Client: Our target is perlucin-like protein isoform X1, from Pectinidae: MKIFLFVLLVLYTKIEKASGNCRDGWESYNNKCYLFSHEKTSWSEASAFCTALHSHLATVLSANEHNYIISAIHHHTGASLNDYWIDGTDEEVESVWRWASTDEEFVTYIKWGRNQPDQAQGGSCLLLWSSDNYLMGDGDCTAHLKFICQTTSSSFDSEIVG

The starting design is an 85-residue minibinder: SYEEAMRLAAEIEVLIDEANAEFDKSKHPEARAEAKRLFAKVRDLMMKAIIRAIRNGGEPDDEIVEIEKEVIDTLREIIEILRSN

A model of the two together, with the target as the first chain:
């Protein structure tokens, strides 16, 4: 029985009016659009939410993208400290990190924070640590953290310069 | 409770369409700015309801119904602000 959830998701898309850059509530960077959540969820709930919005948890593919995301988080949080889920996981093969949204793509860019990764056997999910200037860490995937959705919207590609 | 949640969702759809139409017609900068703040509140409330529904296996509950009521109230406020200016 998932009709109600589908209805809510349709309503959500109707309040995300598209613009020349990104949907309302999303931030633009380098042909991508990012949503920084105000709600905390498990990693799988975050992934389901992003997927339902025709997006995915953020992949962080370069130092430049990472630095943009850090800057954007500071704008959203001000003085508050909030950790953020991103897309990476090593659930299929321990210590082999993959971007879950791009199935066969291995994570080649990682900037670990102090003493990271530190999770035991059993699979982990990738996050940005507020206490370590949003460098990367691994965490218990059931923990409730904020999250970042990302999309490469074709409706914005022709209007984004750069 | 399911029937009530679905009825409120249908009302929200009508109000979203109306609020969007009024926003598109409005030319008053202060009213538009306030409406944008209220639209952001609606998005946050809807995200909260959606995440809770995901946790409930896709089903509504009494808290979701209360969130829907607040969404309705907020959408009516948007419409009123835009029409009165």
């Amino acid at each position: 029985m998932k009709i109600f959830l589908f209805v809510l998701l349709v309503l959500y898309t109707k309040i995300e009016k598209a613009s020349g850059n990104c949907r309302d509530g999303w931030e633009s960077y380098n042909n991508k659009c990012y949503l920084f959540s105000h709600e905390k969820t498990s990693w799988s709930e975050a992934s389901a939410f992003c997927t339902a919005l025709h997006s995915h948890l953020a992949t962080v593919l370069s130092a430049n993208e990472h630095n943009y995301i850090i800057s954007a988080i500071h704008h959203h949080t001000g003085a508050s400290l909030n950790d953020y889920w991103i897309d990476g996981t090593d659930e299929e093969v321990e210590s082999v990190w993959r971007w879950a949204s791009t199935d066969e793509e291995f994570v080649t860019y990682i900037k670990w924070g102090r003493n990271q990764p530190d999770q035991a056997q059993g699979g982990s999910c990738l996050l940005l640590w507020s206490s370590d200037n949003y460098l990367m860490g691994d965490g218990d995937c059931t923990a409730h953290l904020k999250f970042i959705c990302q999309t490469t919207s074709s409706s914005f590609d022709s209007e984004i310069v750069g | 409770s399911y029937e009530e949640a679905m009825r409120l969702a249908a009302e929200i759809e009508v109000l979203i369409d109306e609020a969007n139409a009024e926003f598109d017609k409005s030319k008053h900068p202060e009213a538009r700015a306030e409406a944008k703040r209220l639209f952001a509140k609606v998005r946050d409330l809807m995200m909260k309801a959606i995440i809770r529904a995901i946790r409930n296996g896709g089903e509504p509950d009494d808290e979701i119904v209360e969130i829907e009521k607040e969404v309705i109230d907020t959408l009516r406020e948007i419409i009123e602000i835009l029409r009165s200016n």

How does it sit on the target?

Consultant: Nothing here is measured; every structure and every effect is a prediction. The binder has three helices. Helix 1 lies along the target's hydrophobic N-terminal helix, with binder Glu13 and Asp17 forming salt bridges to target Lys14. On helix 2, Met46 and Ile50 cover target Leu8 and Tyr12, while Met47, Lys48 and Ile51 meet the target loop around Glu39. Helix 3 touches target Phe4.

Client: Would the first trial, p.Met47Glu, be a step backward for this binder?

Consultant: No, the prediction is more like standing still. Like methionine, glutamate rests against target Ser37, Glu39 and Phe49. It adds hydrogen bonds to the backbone of target His38 and Glu39, while binder Arg43 loses its bond to target Ile15. Gains and costs may cancel. The starting design remains the current lead.

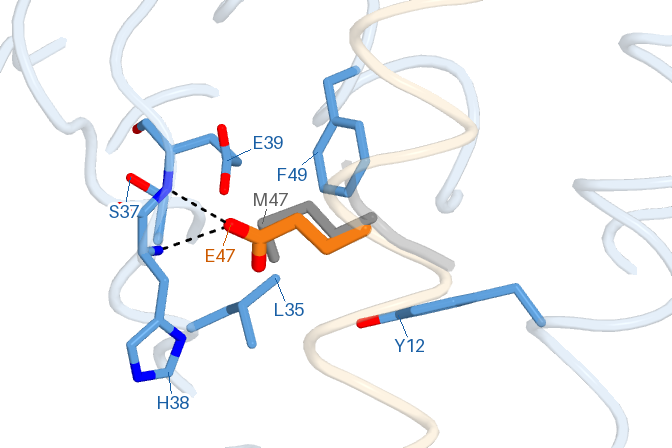
The p.Met47Glu site, with the old side chain gray, the new one orange, and target residues including His38, Glu39 and Phe49 blue. The close-ups each come from a single predicted structure, whose polar contacts are dashed; the description keeps to bonds found in a majority of the models.

Client: Is p.Asp24Pro/p.Met46Arg a gain or a loss for binding, in your view?

Consultant: A large predicted loss. Binder Asp24 normally pairs with target Lys17, and binder Met46 nestles among target Leu8, Leu11, Tyr12 and Ile15. The variant cannot be placed reliably. A charge in that hydrophobic patch and a proline in helix 1 could each be responsible.

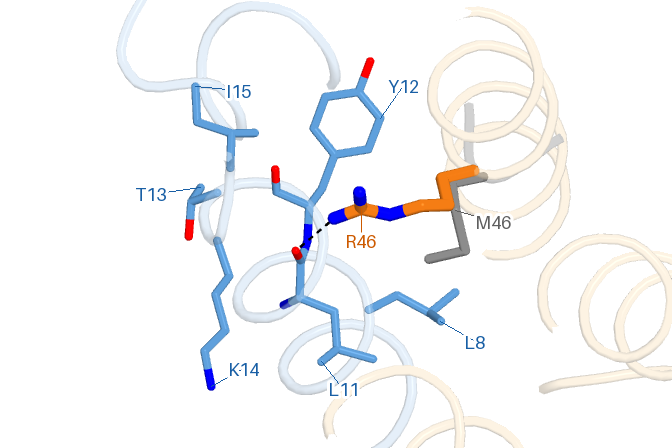
The p.Met46Arg site with target Leu8, Leu11, Tyr12 and Ile15.

Client: Should p.Glu68Met be considered a downgrade from the current lead?

Consultant: No, it is computed as essentially a lateral move. Either side chain reaches from helix 3 to target Phe4, so a greasier partner for that ring appears to add little.

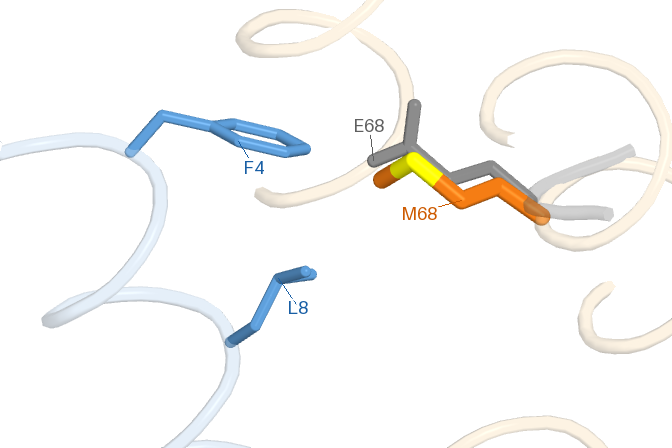
The p.Glu68Met site beside target Phe4 and Leu8.

Client: Which direction does affinity move with p.Glu68Arg?

Consultant: Nowhere much; predicted affinity stays put. Arginine leans on target Leu8 instead of Phe4. Binder Met46 gives up that leucine, while binder Met47 picks up target Leu35, which looks like an even exchange.

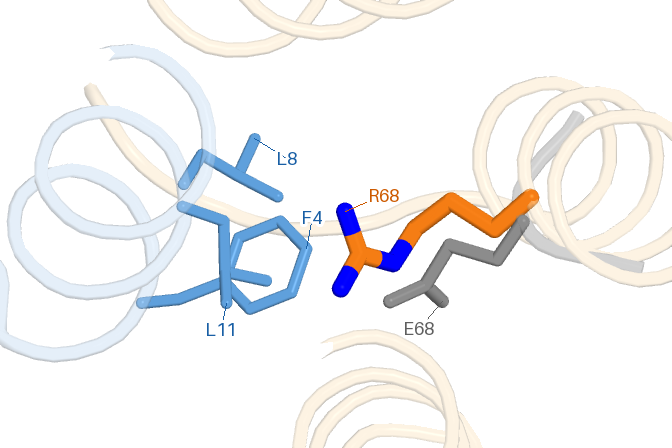
The p.Glu68Arg site with target Phe4, Leu8 and Leu11.

Client: Would p.Glu59Leu be a step backward?

Consultant: Yes, modelled binding worsens. This binder loop residue only grazes the target, at Phe4 before and Met1 after. Farther off, binder Ile16 leaves target Leu11, and binder Asn20 and Arg43 lose their hydrogen bonds to the target backbone. Those losses may matter, but the local contacts don't explain them.

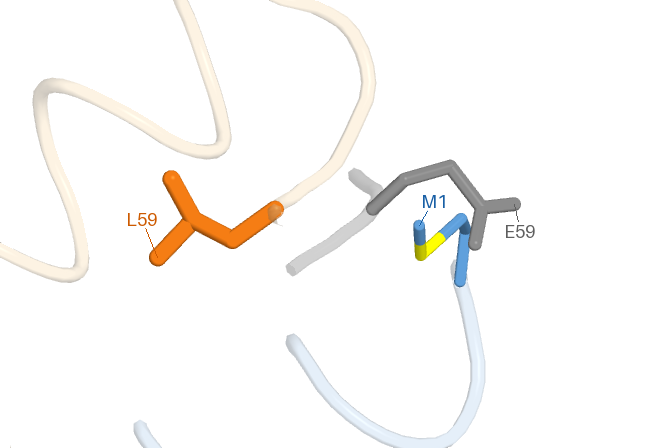
The p.Glu59Leu site near target Met1.

Client: Would you call p.Met46Pro/p.Arg55Glu a gain or a loss?

Consultant: A heavy loss, by prediction, with no dependable placement on the target. Proline probably distorts helix 2 while removing methionine's hydrophobic packing. Binder Arg55 normally bonds to the backbone of target Lys40 and pairs with target Glu45, which glutamate would tend to repel. This trial cannot apportion the damage.

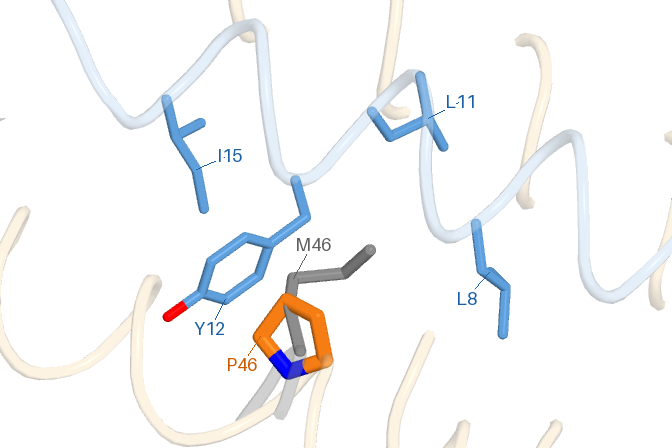
The p.Met46Pro site, with the variant overlaid on the earlier pose, among target Leu8, Leu11, Tyr12 and Ile15.

Client: Is p.Glu13Ser/p.Val42Ala a downgrade from the current lead?

Consultant: No, the expected move is sideways. Serine replaces glutamate's packing and its salt bridge to target Lys14 with hydrogen bonds to that lysine, perhaps compensating. Alanine scarcely reaches target Ile15, where valine rests. Binder Arg43 also loses its backbone bond, and binder Ile51 leaves target Glu39 and Phe147, at surprisingly little net cost.

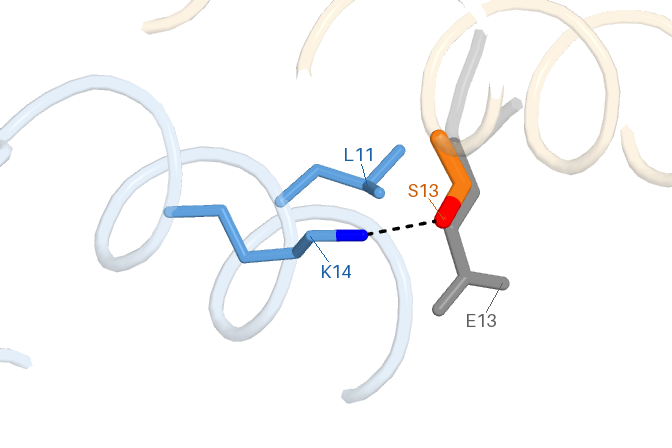
The p.Glu13Ser site with target Leu11 and Lys14.

Client: Which way does affinity go with p.Ile50Lys?

Consultant: Downward, in the prediction. Isoleucine fits among target Leu8, Leu9, Tyr12 and Phe49; lysine keeps only Leu9. The binder shifts, its helix 1 leaving target Lys17 and meeting Ser28 and Asn30. The hydrophobic patch probably accommodates a charge poorly.

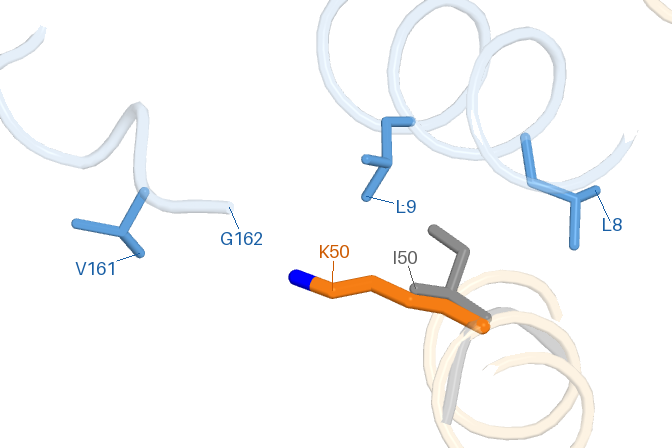
The p.Ile50Lys site, with the old binder overlaid on the new pose, near target Leu8, Leu9, Val161 and Gly162.

Client: Would p.Met47Gln set the binder back?

Consultant: No, it is predicted to hold its ground. Glutamine keeps target Phe49 and trades Ser37 and Glu39 for Tyr12, while binder Ile51 also reaches that phenylalanine. As with glutamate, a flexible polar side chain seems acceptable here.

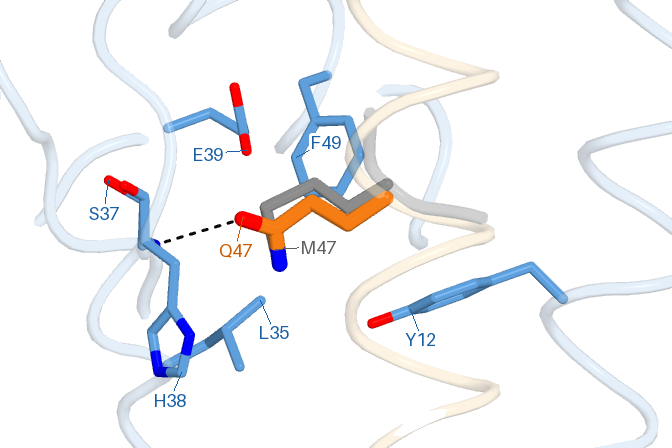
The p.Met47Gln site with target Tyr12, Ser37, Glu39 and Phe49.

Client: Is p.Gly57Pro a gain or a loss?

Consultant: Seemingly neither; a computed wash. Both residues merely brush target Lys2, and the binder loop apparently tolerates the stiffer proline. Binder Met6 gains target Val7 and binder Met47 gains target Leu35, without evident benefit.

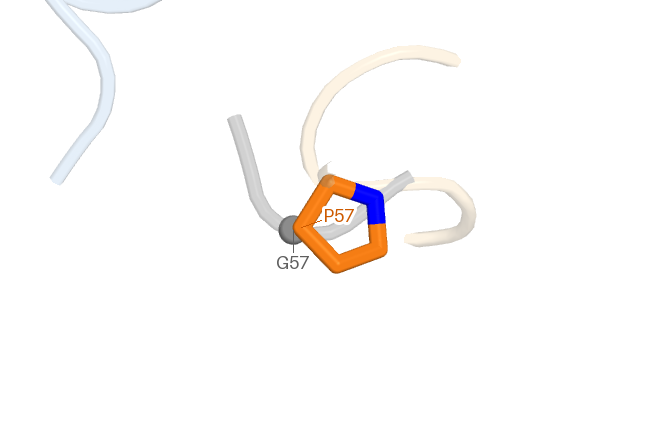
The p.Gly57Pro site, with no target residue near enough to draw.

Client: Should we regard p.Ile16Phe/p.Arg43Asn as a downgrade?

Consultant: Yes, a predicted downgrade. Binder Ile16 fits against target Leu11, Lys14 and Ile15, while binder Arg43 bonds to that isoleucine's backbone and touches target Asp24. The variant's position is too uncertain for reading new contacts. The ring may be too bulky, the asparagine too short, or both.

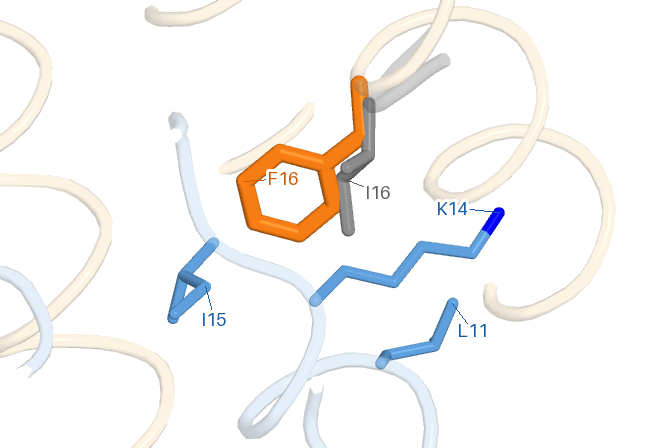
The p.Ile16Phe site with target Leu11, Lys14 and Ile15.

Client: Where does affinity move with p.Asp44Asn/p.Lys48Arg?

Consultant: Sharply upward, as modelled. Lysine only lies against target Glu39, whereas arginine also forms a salt bridge with it. Asparagine stays against target His38 without aspartate's hydrogen bond. Binder Met47 gains target Leu35, and binder Ile51 gains target Phe49. Arginine's reach and the removal of a negative charge may both suit this loop's glutamate, though neither mutation is isolated. This becomes the current lead.

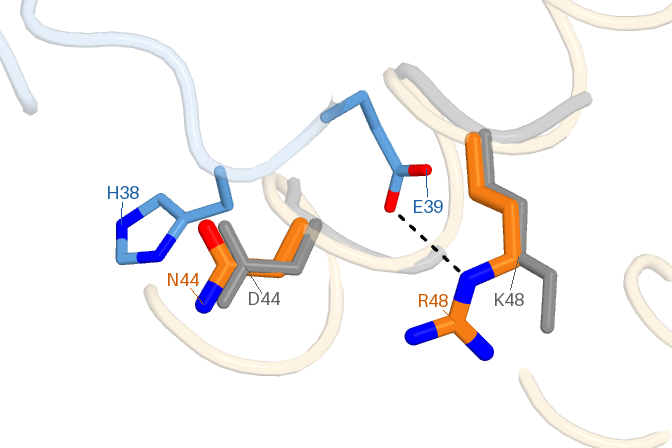
The p.Asp44Asn/p.Lys48Arg sites with target His38 and Glu39.

Client: Would adding p.Glu13Asp be a step backward?

Consultant: No, expected binding stands about still. The shorter acid no longer lies along target Lys14, but keeps the salt bridge and the contact with target Leu11, which seems sufficient. The current lead is unchanged.

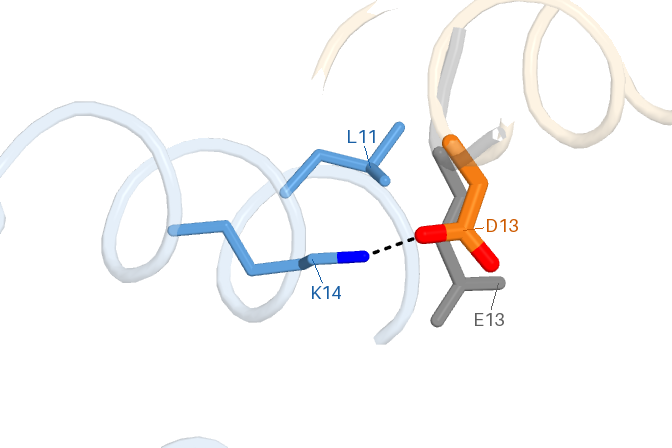
The p.Glu13Asp site beside target Leu11 and Lys14.

Client: In your view, is p.Asn20Trp/p.Arg55His a gain or a loss?

Consultant: Neither, the prediction suggests. Tryptophan preserves asparagine's bond to the backbone of target Lys14 and its contact with Lys17. Histidine hydrogen-bonds to target Glu45, replacing arginine's salt bridge there and its bond to target Lys40. Binder Ile54 gains target Glu45, while binder Arg43 loses its backbone bond. Keeping the main partners may explain the tolerance.

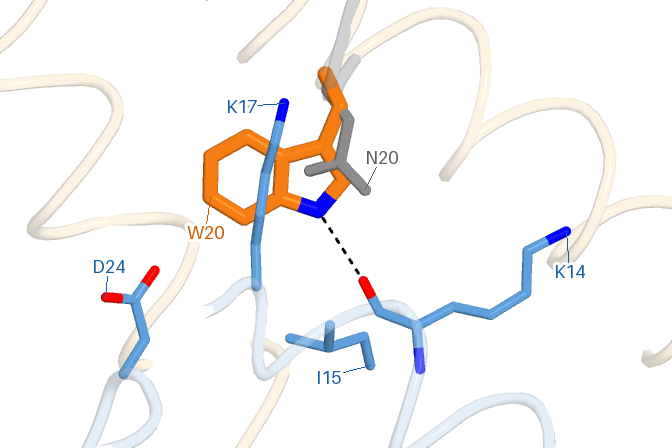
The p.Asn20Trp site with target Lys14, Ile15, Lys17 and Asp24.

Client: Does p.Arg48Lys/p.Glu68Leu count as a downgrade from the current lead?

Consultant: Yes, a computed downgrade. Lysine still touches target Glu39 but drops the salt bridge. Leucine settles on target Phe4, which glutamate only skims in the current lead. Since earlier mutations at binder position 68 make little difference, the lost bridge is the likelier cause, though unproven.

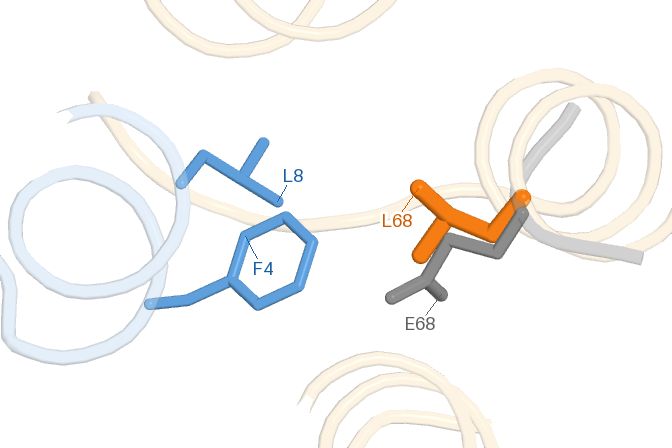
The p.Glu68Leu site with target Phe4 and Leu8.

Client: Which direction does affinity take with p.Arg43Leu/p.Met47Phe?

Consultant: Steeply downward, by prediction. Leucine touches target Tyr12, Ile15 and Glu16, but its side chain cannot make arginine's hydrogen bond, and it misses target Asp24. Phenylalanine keeps target Glu39 and Phe49, swapping Leu35 and Ser37 for Phe147, and binder Ile51 loses target Glu39. A missing polar anchor, a crowding ring, or both could be to blame.

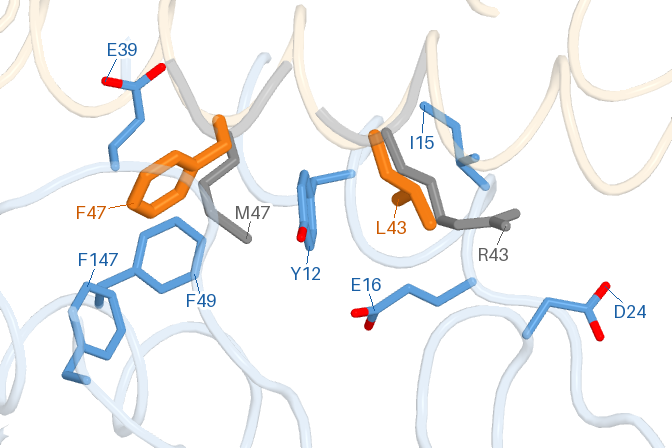
The p.Arg43Leu/p.Met47Phe sites with target Tyr12, Ile15, Glu16, Asp24, Glu39, Phe49 and Phe147.

Client: Would p.Asn44Asp/p.Ser84Asn be a step backward?

Consultant: Yes, predicted binding weakens. Aspartate regains the hydrogen bond to target His38, yet binder Ile51 loses target Phe49. Binder position 84 has no lasting target contact either way, so suspicion falls on the aspartate, whose charge may sit badly near target Glu39. An extra hydrogen bond need not mean a better design.

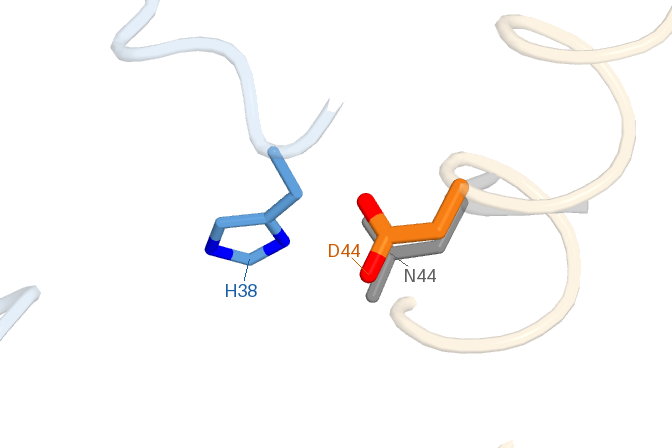
The p.Asn44Asp site beside target His38.

Client: Is p.Ile51Leu a gain or a loss for binding?

Consultant: A predicted gain. Leucine keeps the same target partners: Glu39, Thr41, Phe49 and Phe147. Binder Arg55 gains a hydrogen bond to target Thr41, while binder Glu13 stops lying along target Lys14. Leucine's different branching may fit better, and it generally favors helices more than isoleucine does. The mutation joins the current lead.

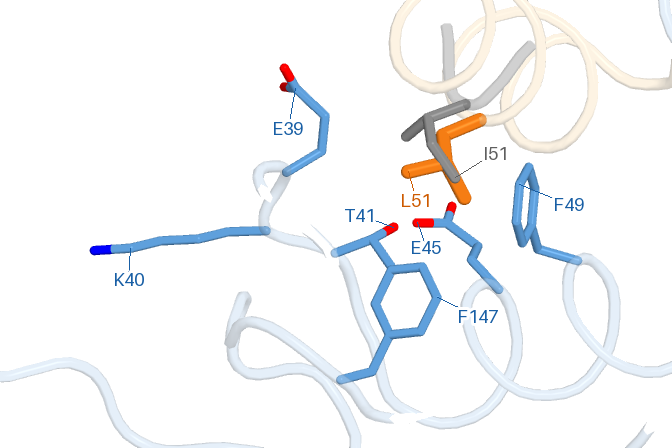
The p.Ile51Leu site with target Glu39, Thr41, Phe49 and Phe147.

Client: Which design is best overall?

Consultant: The one carrying p.Asp44Asn/p.Lys48Arg/p.Ile51Leu. Its interface is modelled with confidence, and it is predicted to bind far better than the start.

Its sequence is: SYEEAMRLAAEIEVLIDEANAEFDKSKHPEARAEAKRLFAKVRNLMMRAILRAIRNGGEPDDEIVEIEKEVIDTLREIIEILRSN

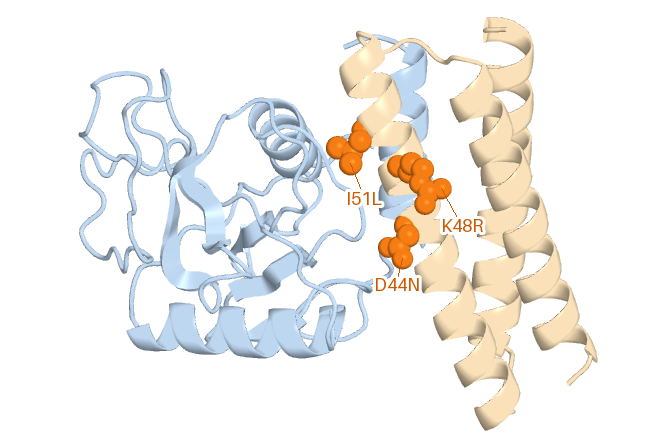
The final complex, with the target pale blue, the binder pale orange and the side chains of p.Asp44Asn/p.Lys48Arg/p.Ile51Leu as orange spheres.

Client: What does this target want from a binder?

Consultant: The predictions favor hydrophobic cover for the target's N-terminal helix, centered on binder Ile16, Met46 and Ile50. Polar groups line the edge: helix 1 acids face target Lys14 and Lys17, binder Arg43 bonds to the backbone of target Ile15, and binder Arg55 pairs with target Glu45.

The improvements cluster where helix 2 meets target His38, Glu39 and Phe49. There the favored binder has a neutral amide at position 44 together with arginine at 48, and leucine at 51. Binder positions 13, 20, 57 and 68 look more permissive, and 47 accepts flexible side chains of roughly methionine's size.

The predictions disfavor lysine at binder position 50 and leucine at 59. On the less direct evidence of paired mutations, they also argue against proline in the contacting helices, a charge at 46, an acid at 44 or 55, phenylalanine at 16 or 47, and giving up the arginine at 43.